Interviewer: What stands out at this site?

Designer: A methionine on a loop of the target, a family 8 glycosyl transferase from Streptococcus. Both helices of the starting 77-residue minibinder touch it, while the binder's tail slots between two target strands. All structures and outcomes here are predictions, with no experiment behind them.

Interviewer: The target sequence is: MEHLEFLIKALPDVHFHILAHTTFASQVVDLQRYLNVTIYPGFNRYNFENVLSKVDFYLDINHFNEIMNITQEIHNLGKPIFAFDNTSKDPTGGSQIFSSQTPETMVVAIKAYLNSLDK

The starting binder, our first template, is: SEEEREAEEIAKAYAALSNELSDELRRLKREGKISEEEERELEEAIYDAVGLAGMYYMIANGGRPIDSFELIFVHAR

The two are predicted to dock like this:
């Protein structure tokens, strides 16, 4: 996961929902210590649909191939995708892509987006 | 190793299958050509494909848990 803990610490006013199908590594499980993090063991329809229905943005920051065509689903909902240059999986080019060497630039863009929601 | 490379290729194939099935489900729902039962069956197949992809990625990682096969959604509140 590219810079996930940095992002969690930098964005305390939003809530991160982490869904996985496999057993989590201990580094990911430890993220539950943050009040703004919820980890879901396994994909089930109920949790996935509930989390997706309320999404404000998606983080394309893992190092694996895309699953469930999730980037297209997020685009279809009209929501932004933020990714690092070494993790971006979106073939459409619609994601906002940031250098993994300067993750703070992603935080700036996310905060600008969040401000636009508040109007 | 060759075994790890083969497992990674299998994982990628199941990831690709999950994408193809998800596209099919979205199309059928848009066209109104799927029952609730058929939708549930297709969703089960999608989740099964994701599980197999994860299993083969763990095999490619020497059978150890992996720390980045997750979907991360953020809610503003």
């Amino acid at each position: 996961m590219e810079h996930l803990e940095f992002l969690i610490k930098a964005l305390p006013d939003v809530h991160f929902h982490i869904l996985a199908h496999t057993t989590f590594a201990s580094q990911v499980v430890d993220l539950q210590r943050y009040l703004n993090v919820t980890i879901y063991p396994g994909f089930n329809r109920y949790n996935f649909e509930n989390v997706l229905s309320k999404v404000d943005f998606y983080l394309d920051i893992n190092h694996f191939n895309e699953i469930m065509n999730i980037t297209q689903e997020i685009h279809n909902l009209g929501k932004p995708i933020f990714a690092f240059d070494n993790t971006s999986k979106d073939p459409t080019g619609g994601s906002q892509i940031f250098s993994s060497q300067t993750p703070e630039t992603m935080v700036v863009a996310i905060k600008a987006y969040l401000n636009s929601l508040d109007k | 190793s060759e075994e790890e490379r083969e497992a990674e290729e299998i994982a990628k194939a199941y990831a690709a299958l999950s994408n193809e099935l998800s596209d099919e489900l979205r199309r059928l729902k848009r066209e109104g050509k799927i029952s609730e039962e058929e939708e549930r069956e297709l969703e089960e197949a999608i989740y099964d494909a994701v599980g197999l992809a994860g299993m083969y990625y763990m095999i490619a990682n020497g059978g150890r848990p992996i720390d980045s096969f997750e979907l991360i959604f953020v809610h503003a509140r």

What happens with Y to P at position 47 and A to L at position 76?

Designer: That candidate scores far below the template. The binder's Y47 lay against target R45 and M68, and A76 against target D56; now no reliable pose emerges. Proline may disrupt the second helix, though the leucine could also contribute.

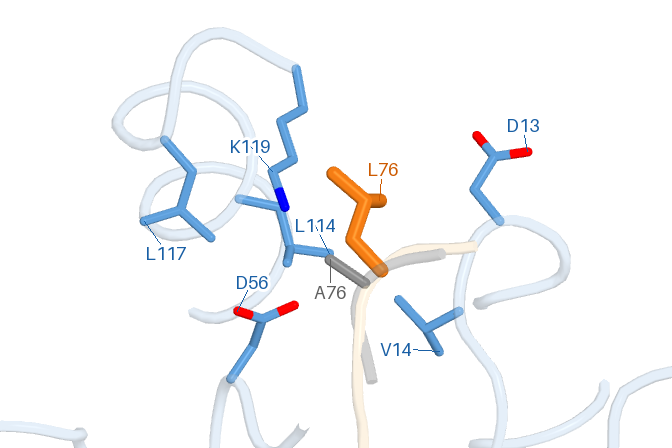
A to L at position 76 near target V14, D56 and L114, with the old side chain gray, the new orange and target residues blue. Dashes in these pictures mark polar contacts in a single prediction; only those that persist from model to model count as bonds in the text.

Interviewer: How about S to D at position 68, L to F at position 71 and I to V at position 72?

Designer: Together they are predicted to boost binding. In the binder's loop, aspartate adds hydrogen bonds to target M1 and H63. In its strand, phenylalanine trades target F43 for H21, F48 and M68, plausibly filling the hydrophobic pocket better, while valine gives up target I61. All three enter the template.

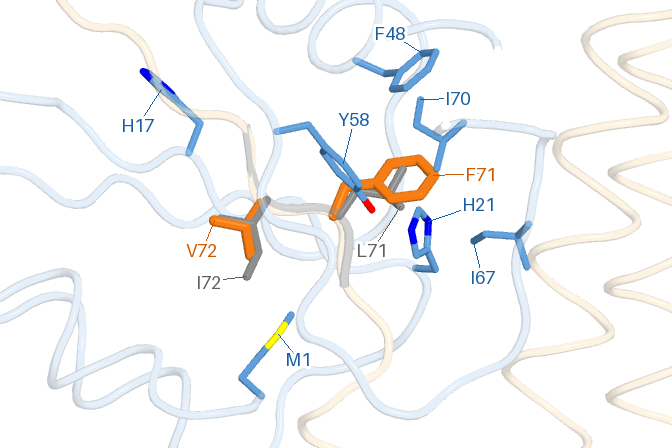
L to F at position 71 and I to V at position 72, with target M1, H21, F48 and Y58.

Interviewer: And R to K at position 26, I to F at position 66 and R to E at position 77?

Designer: The set is predicted to be harmful. Lysine preserves the salt bridge to target E73, but phenylalanine loses isoleucine's contact with target F64, and the terminal glutamate leaves target K119.

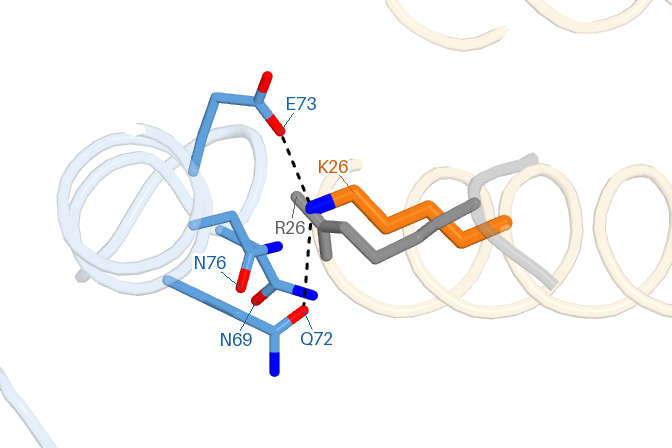
R to K at position 26, with target E73 and N76.

Interviewer: What of A to K at position 76 with R to Q at position 77?

Designer: They are predicted to be harmless, scoring about level, so the template stays. Lysine adds a salt bridge to target D118, and glutamine bonds to the backbone of target D13 and V14. The binder's H75 loses target V51, perhaps offsetting those gains.

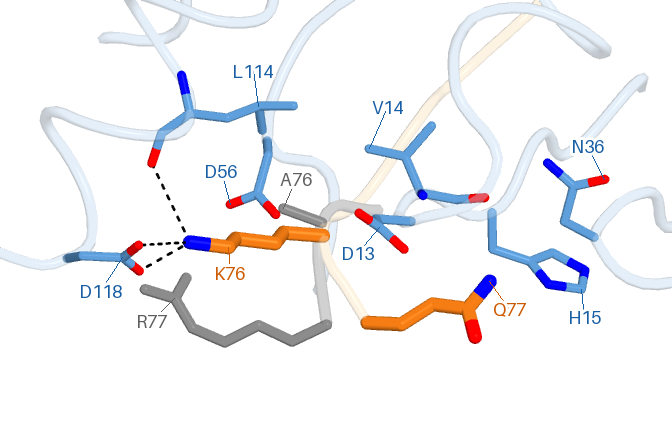
A to K at position 76 and R to Q at position 77, with target D13, V14 and D118.

Interviewer: Take S to E at position 22 and I to L at position 46.

Designer: This scores below the template. Both helix positions still touch target M68, but glutamate exchanges serine's bond to that residue's backbone for a salt bridge with target R45. A small hydrogen-bond donor may fit better here.

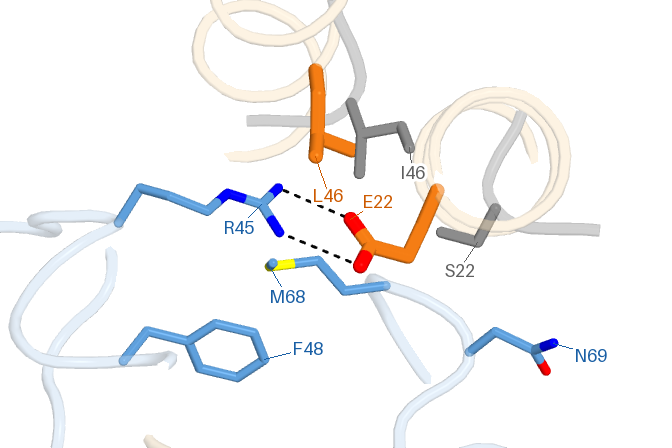
S to E at position 22 and I to L at position 46, with target R45 and M68.

Interviewer: E to N at position 70, F to L at position 73 and R to A at position 77?

Designer: These are predicted to diminish binding. Leucine keeps the strand pairing but falls short of target I70 and I74, which the ring reached. Asparagine loses target L19 and A20, and alanine loses target K119, so the cost may be shared.

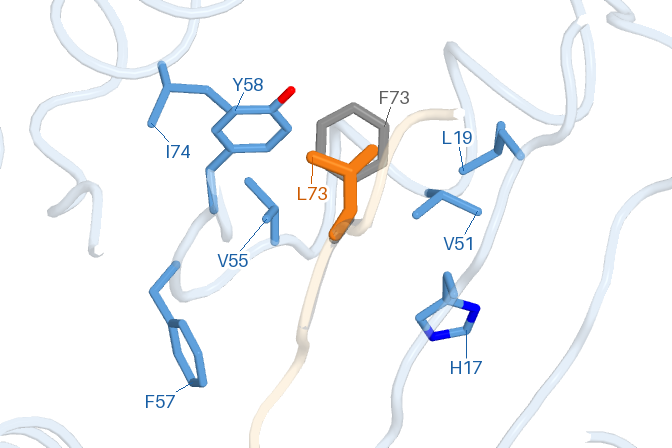
F to L at position 73, with target L19, Y58 and I74.

Interviewer: Suppose we have K to R at position 12, F to L at position 69 and V to I at position 74.

Designer: The candidate scores below the template. Arginine gains a hydrogen bond to target N65, and isoleucine keeps valine's partners. Leucine, however, loses target T22 and I67, and the binder's loop loosens around target F64.

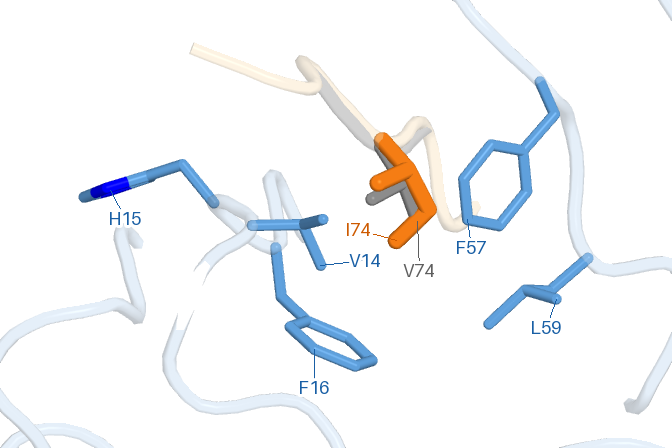
V to I at position 74, with target V14, F16 and L59.

Interviewer: What about K to Q at position 12 and F to S at position 69?

Designer: They are predicted to be very harmful. Glutamine loses a marginal contact with target N65. Serine gives up the ring's packing against target H21, T22 and I67, suggesting that this loop position needs a hydrophobic side chain.

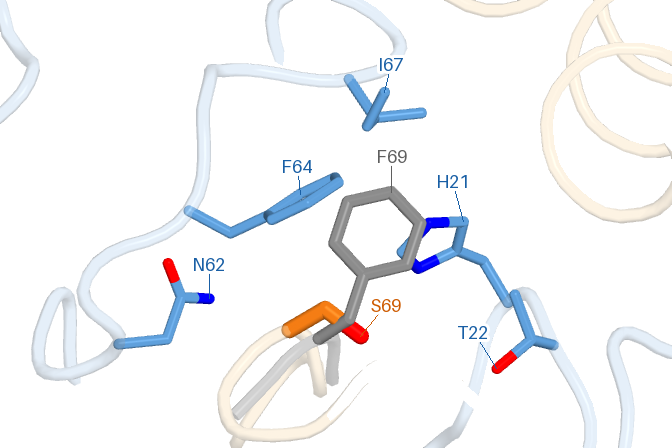
F to S at position 69, with target H21, F64 and I67.

Interviewer: K to L at position 12, E to K at position 44 and F to I at position 71?

Designer: That falls far below the template in score. Positions 12 and 44 had only marginal contacts. Isoleucine picks up target F43 but loses H21, F48, Y58 and M68, probably underfilling the pocket.

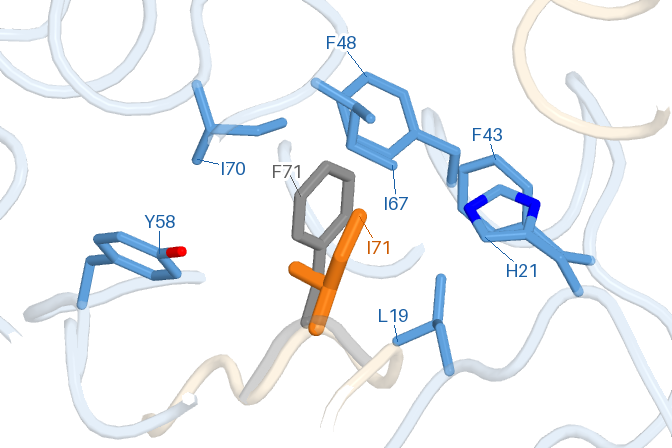
F to I at position 71, with target F43, F48 and Y58.

Interviewer: How do D to N at position 68, F to L at position 71 and V to I at position 72 fare?

Designer: They are predicted to diminish binding. Asparagine loses the bonds to target H63, and leucine loses target H21, M68 and I70. Isoleucine's added reach to target I18 and I61 apparently doesn't compensate.

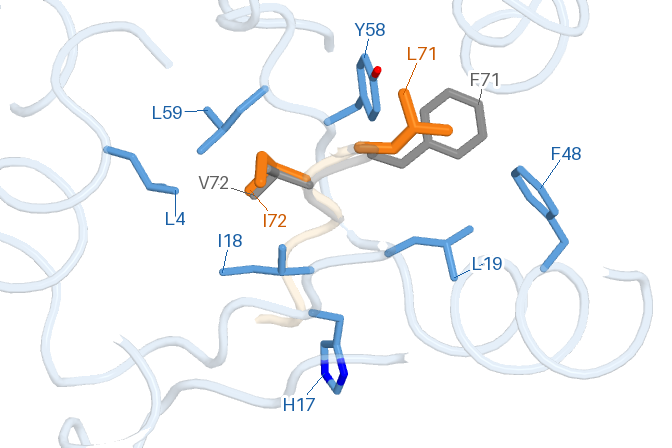
F to L at position 71 and V to I at position 72, with target I18, F48 and Y58.

Interviewer: And E to S at position 70 with F to Y at position 73?

Designer: The pair scores below the template. Serine sheds glutamate's packing on target M1 and I18 through A20. Tyrosine keeps phenylalanine's partners, but its hydroxyl may sit poorly in such hydrophobic surroundings, and the binder's H75 slips off target V51 and K54.

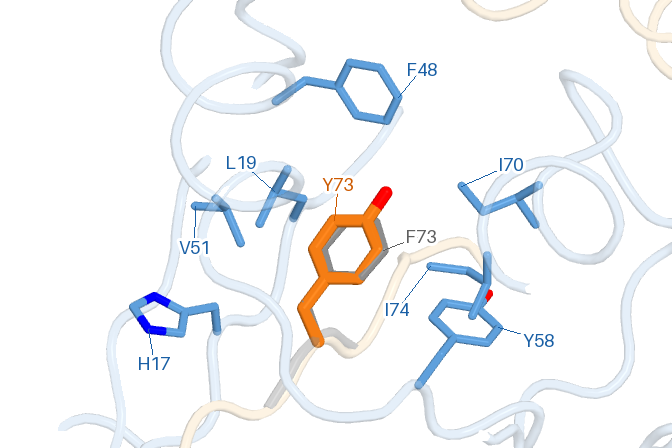
F to Y at position 73, with target F48, Y58 and I74.

Interviewer: Consider A to K at position 15 and D to G at position 23.

Designer: They are predicted to diminish binding sharply. Lysine reaches target N65 and I67, where alanine scarcely made contact. Glycine removes the hydrogen bond to target N69 and may destabilize the first helix.

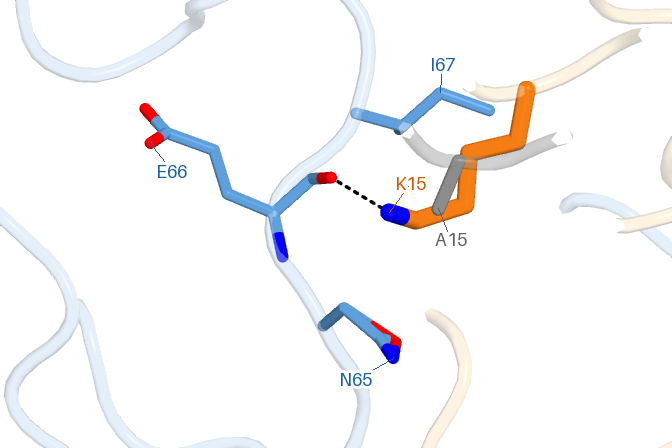
A to K at position 15, with target N65, E66 and I67.

Interviewer: P to Y at position 65, E to R at position 70 and V to L at position 74?

Designer: This scores far below the template. Tyrosine settles against target T23, arginine trades target L19 for F24, and leucine keeps valine's partners. Binder residues 66 and 68 lose target F64, so the loop may be distorted, but the contacts don't clearly explain so large a drop.

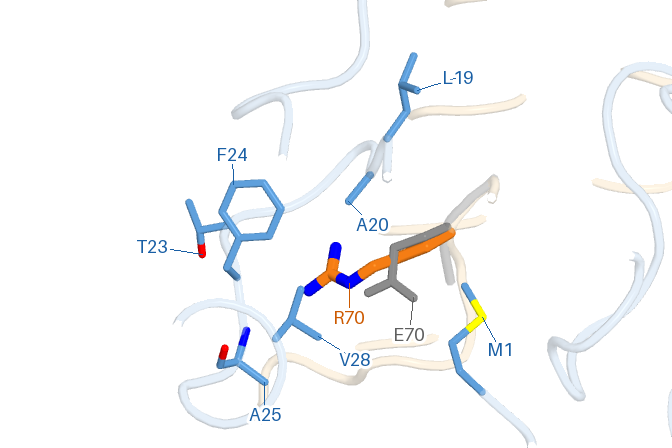
E to R at position 70, with target M1, A20 and F24.

Interviewer: What happens with F to V at position 69 and E to S at position 70?

Designer: The pair is predicted to be helpful and joins the template. Position 69 leaves target H21, T22, F64 and I67 for a hydrophobic patch of M1, I18, F24 and V28. Serine pairs with the backbone of target L19 and bonds to H21. Glutamate had covered part of that patch, so the two changes probably cooperate, which could explain why serine fared differently beside F69.

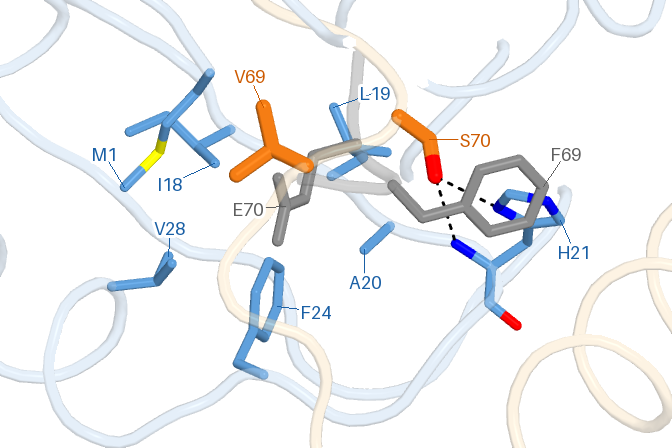
F to V at position 69 and E to S at position 70, with target I18, H21, F24 and V28.

Interviewer: R to D at position 26, Y to M at position 47 and A to Q at position 76?

Designer: These score below the new template. Aspartate puts a like charge beside target E73, replacing a salt bridge. Methionine loses target R45, F48 and M68, along with tyrosine's bond to E49. Glutamine does gain a bond to target D118.

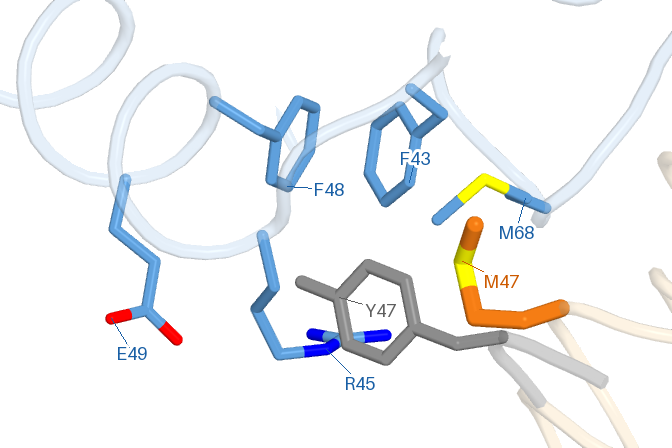
Y to M at position 47, with target F43, R45 and E49.

Interviewer: How about S to Q at position 18 and N to V at position 19?

Designer: They are predicted to be strongly harmful. Glutamine keeps serine's bond to target M68 and adds one to E66. Valine's side chain, though, cannot replace asparagine's bonds to the backbone of target E66, M68 and N69, the likelier cause.

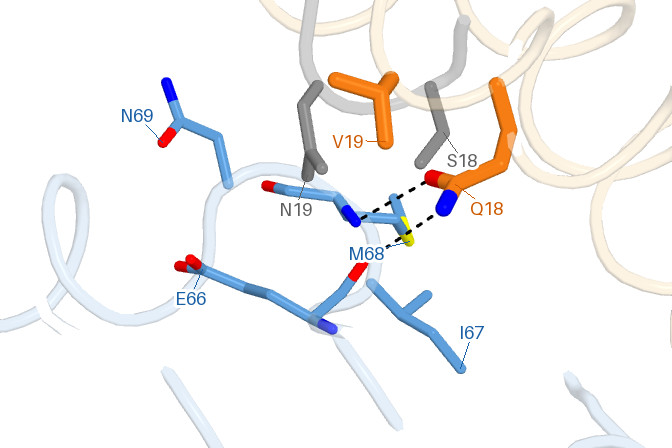
S to Q at position 18 and N to V at position 19, with target E66, M68 and N69.

Interviewer: Y to F at position 47, G to A at position 54 and F to L at position 73?

Designer: The candidate scores below the template. Without its hydroxyl, position 47 cannot bond to target E49. Alanine fits against target H21 and T22, but leucine again retreats, this time from target L19, F48, L52, I70 and I74.

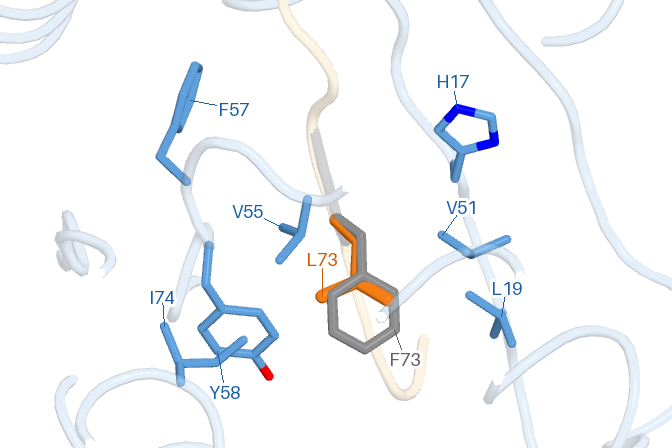
F to L at position 73, with target L19, V51 and I74.

Interviewer: And V to L at position 50 with G to N at position 54?

Designer: They are predicted to diminish binding greatly. Leucine loses target M68, while asparagine adds bonds to target T23. The first helix also loses bonds to target M68 and N69, so extra bulk on the second may shift both.

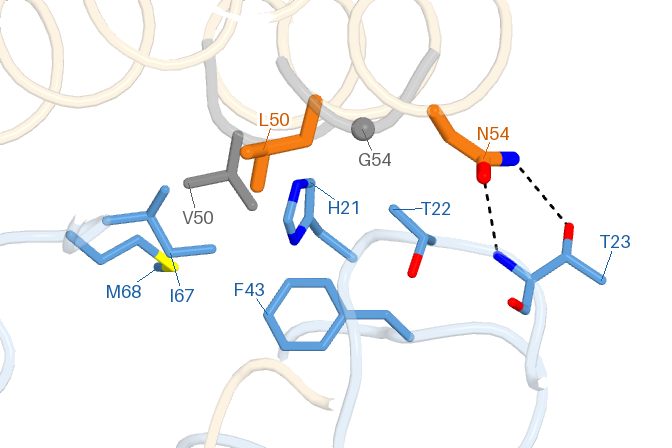
V to L at position 50 and G to N at position 54, with target H21, T23 and M68.

Interviewer: What of N to W at position 19, D to Y at position 23 and V to W at position 69?

Designer: That scores far below the template. W19 bonds to target E66 and N69 but lacks asparagine's backbone network, and tyrosine loses the bond to target N69. W69 abandons valine's patch for target H21, T22, F64 and I67, perhaps because it is too large.

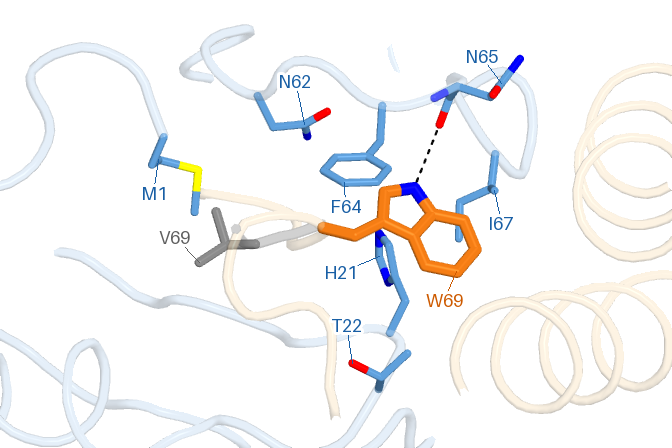
V to W at position 69, with target H21, T22 and F64.

Interviewer: Which design comes out best?

Designer: The one carrying D68, V69, S70, F71 and V72. It scores far above the start, with a confidently predicted interface.

Its sequence is: SEEEREAEEIAKAYAALSNELSDELRRLKREGKISEEEERELEEAIYDAVGLAGMYYMIANGGRPIDDVSFVFVHAR

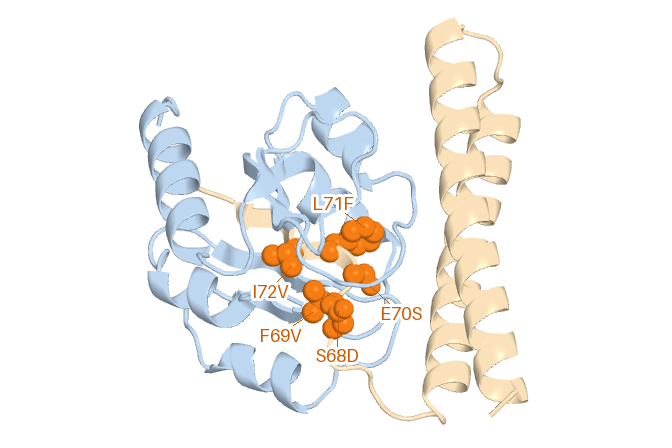
The final complex, with the target pale blue, the binder pale orange and side chains differing from the start as orange spheres.

Interviewer: So what does this target want?

Designer: Changes came in groups, so individual roles are inferred. The predictions favor a binder strand from positions 70 to 75, paired with target strands on both sides. It has phenylalanines at 71 and 73 near target F48 and Y58, and valines at 72 and 74 against target L59. Leading into it, they favor D68 for hydrogen bonds, and a compact hydrophobic V69 together with a small polar S70.

On the binder's helices, they favor N19, S22 and D23 bonding to the target loop around M68, a positive charge at 26, tyrosine at 47 and little bulk at 50 and 54. They discourage smaller side chains at 71 and 73, hydrophobic replacements for N19, new proline or glycine within the helices, and negative charge facing target E73.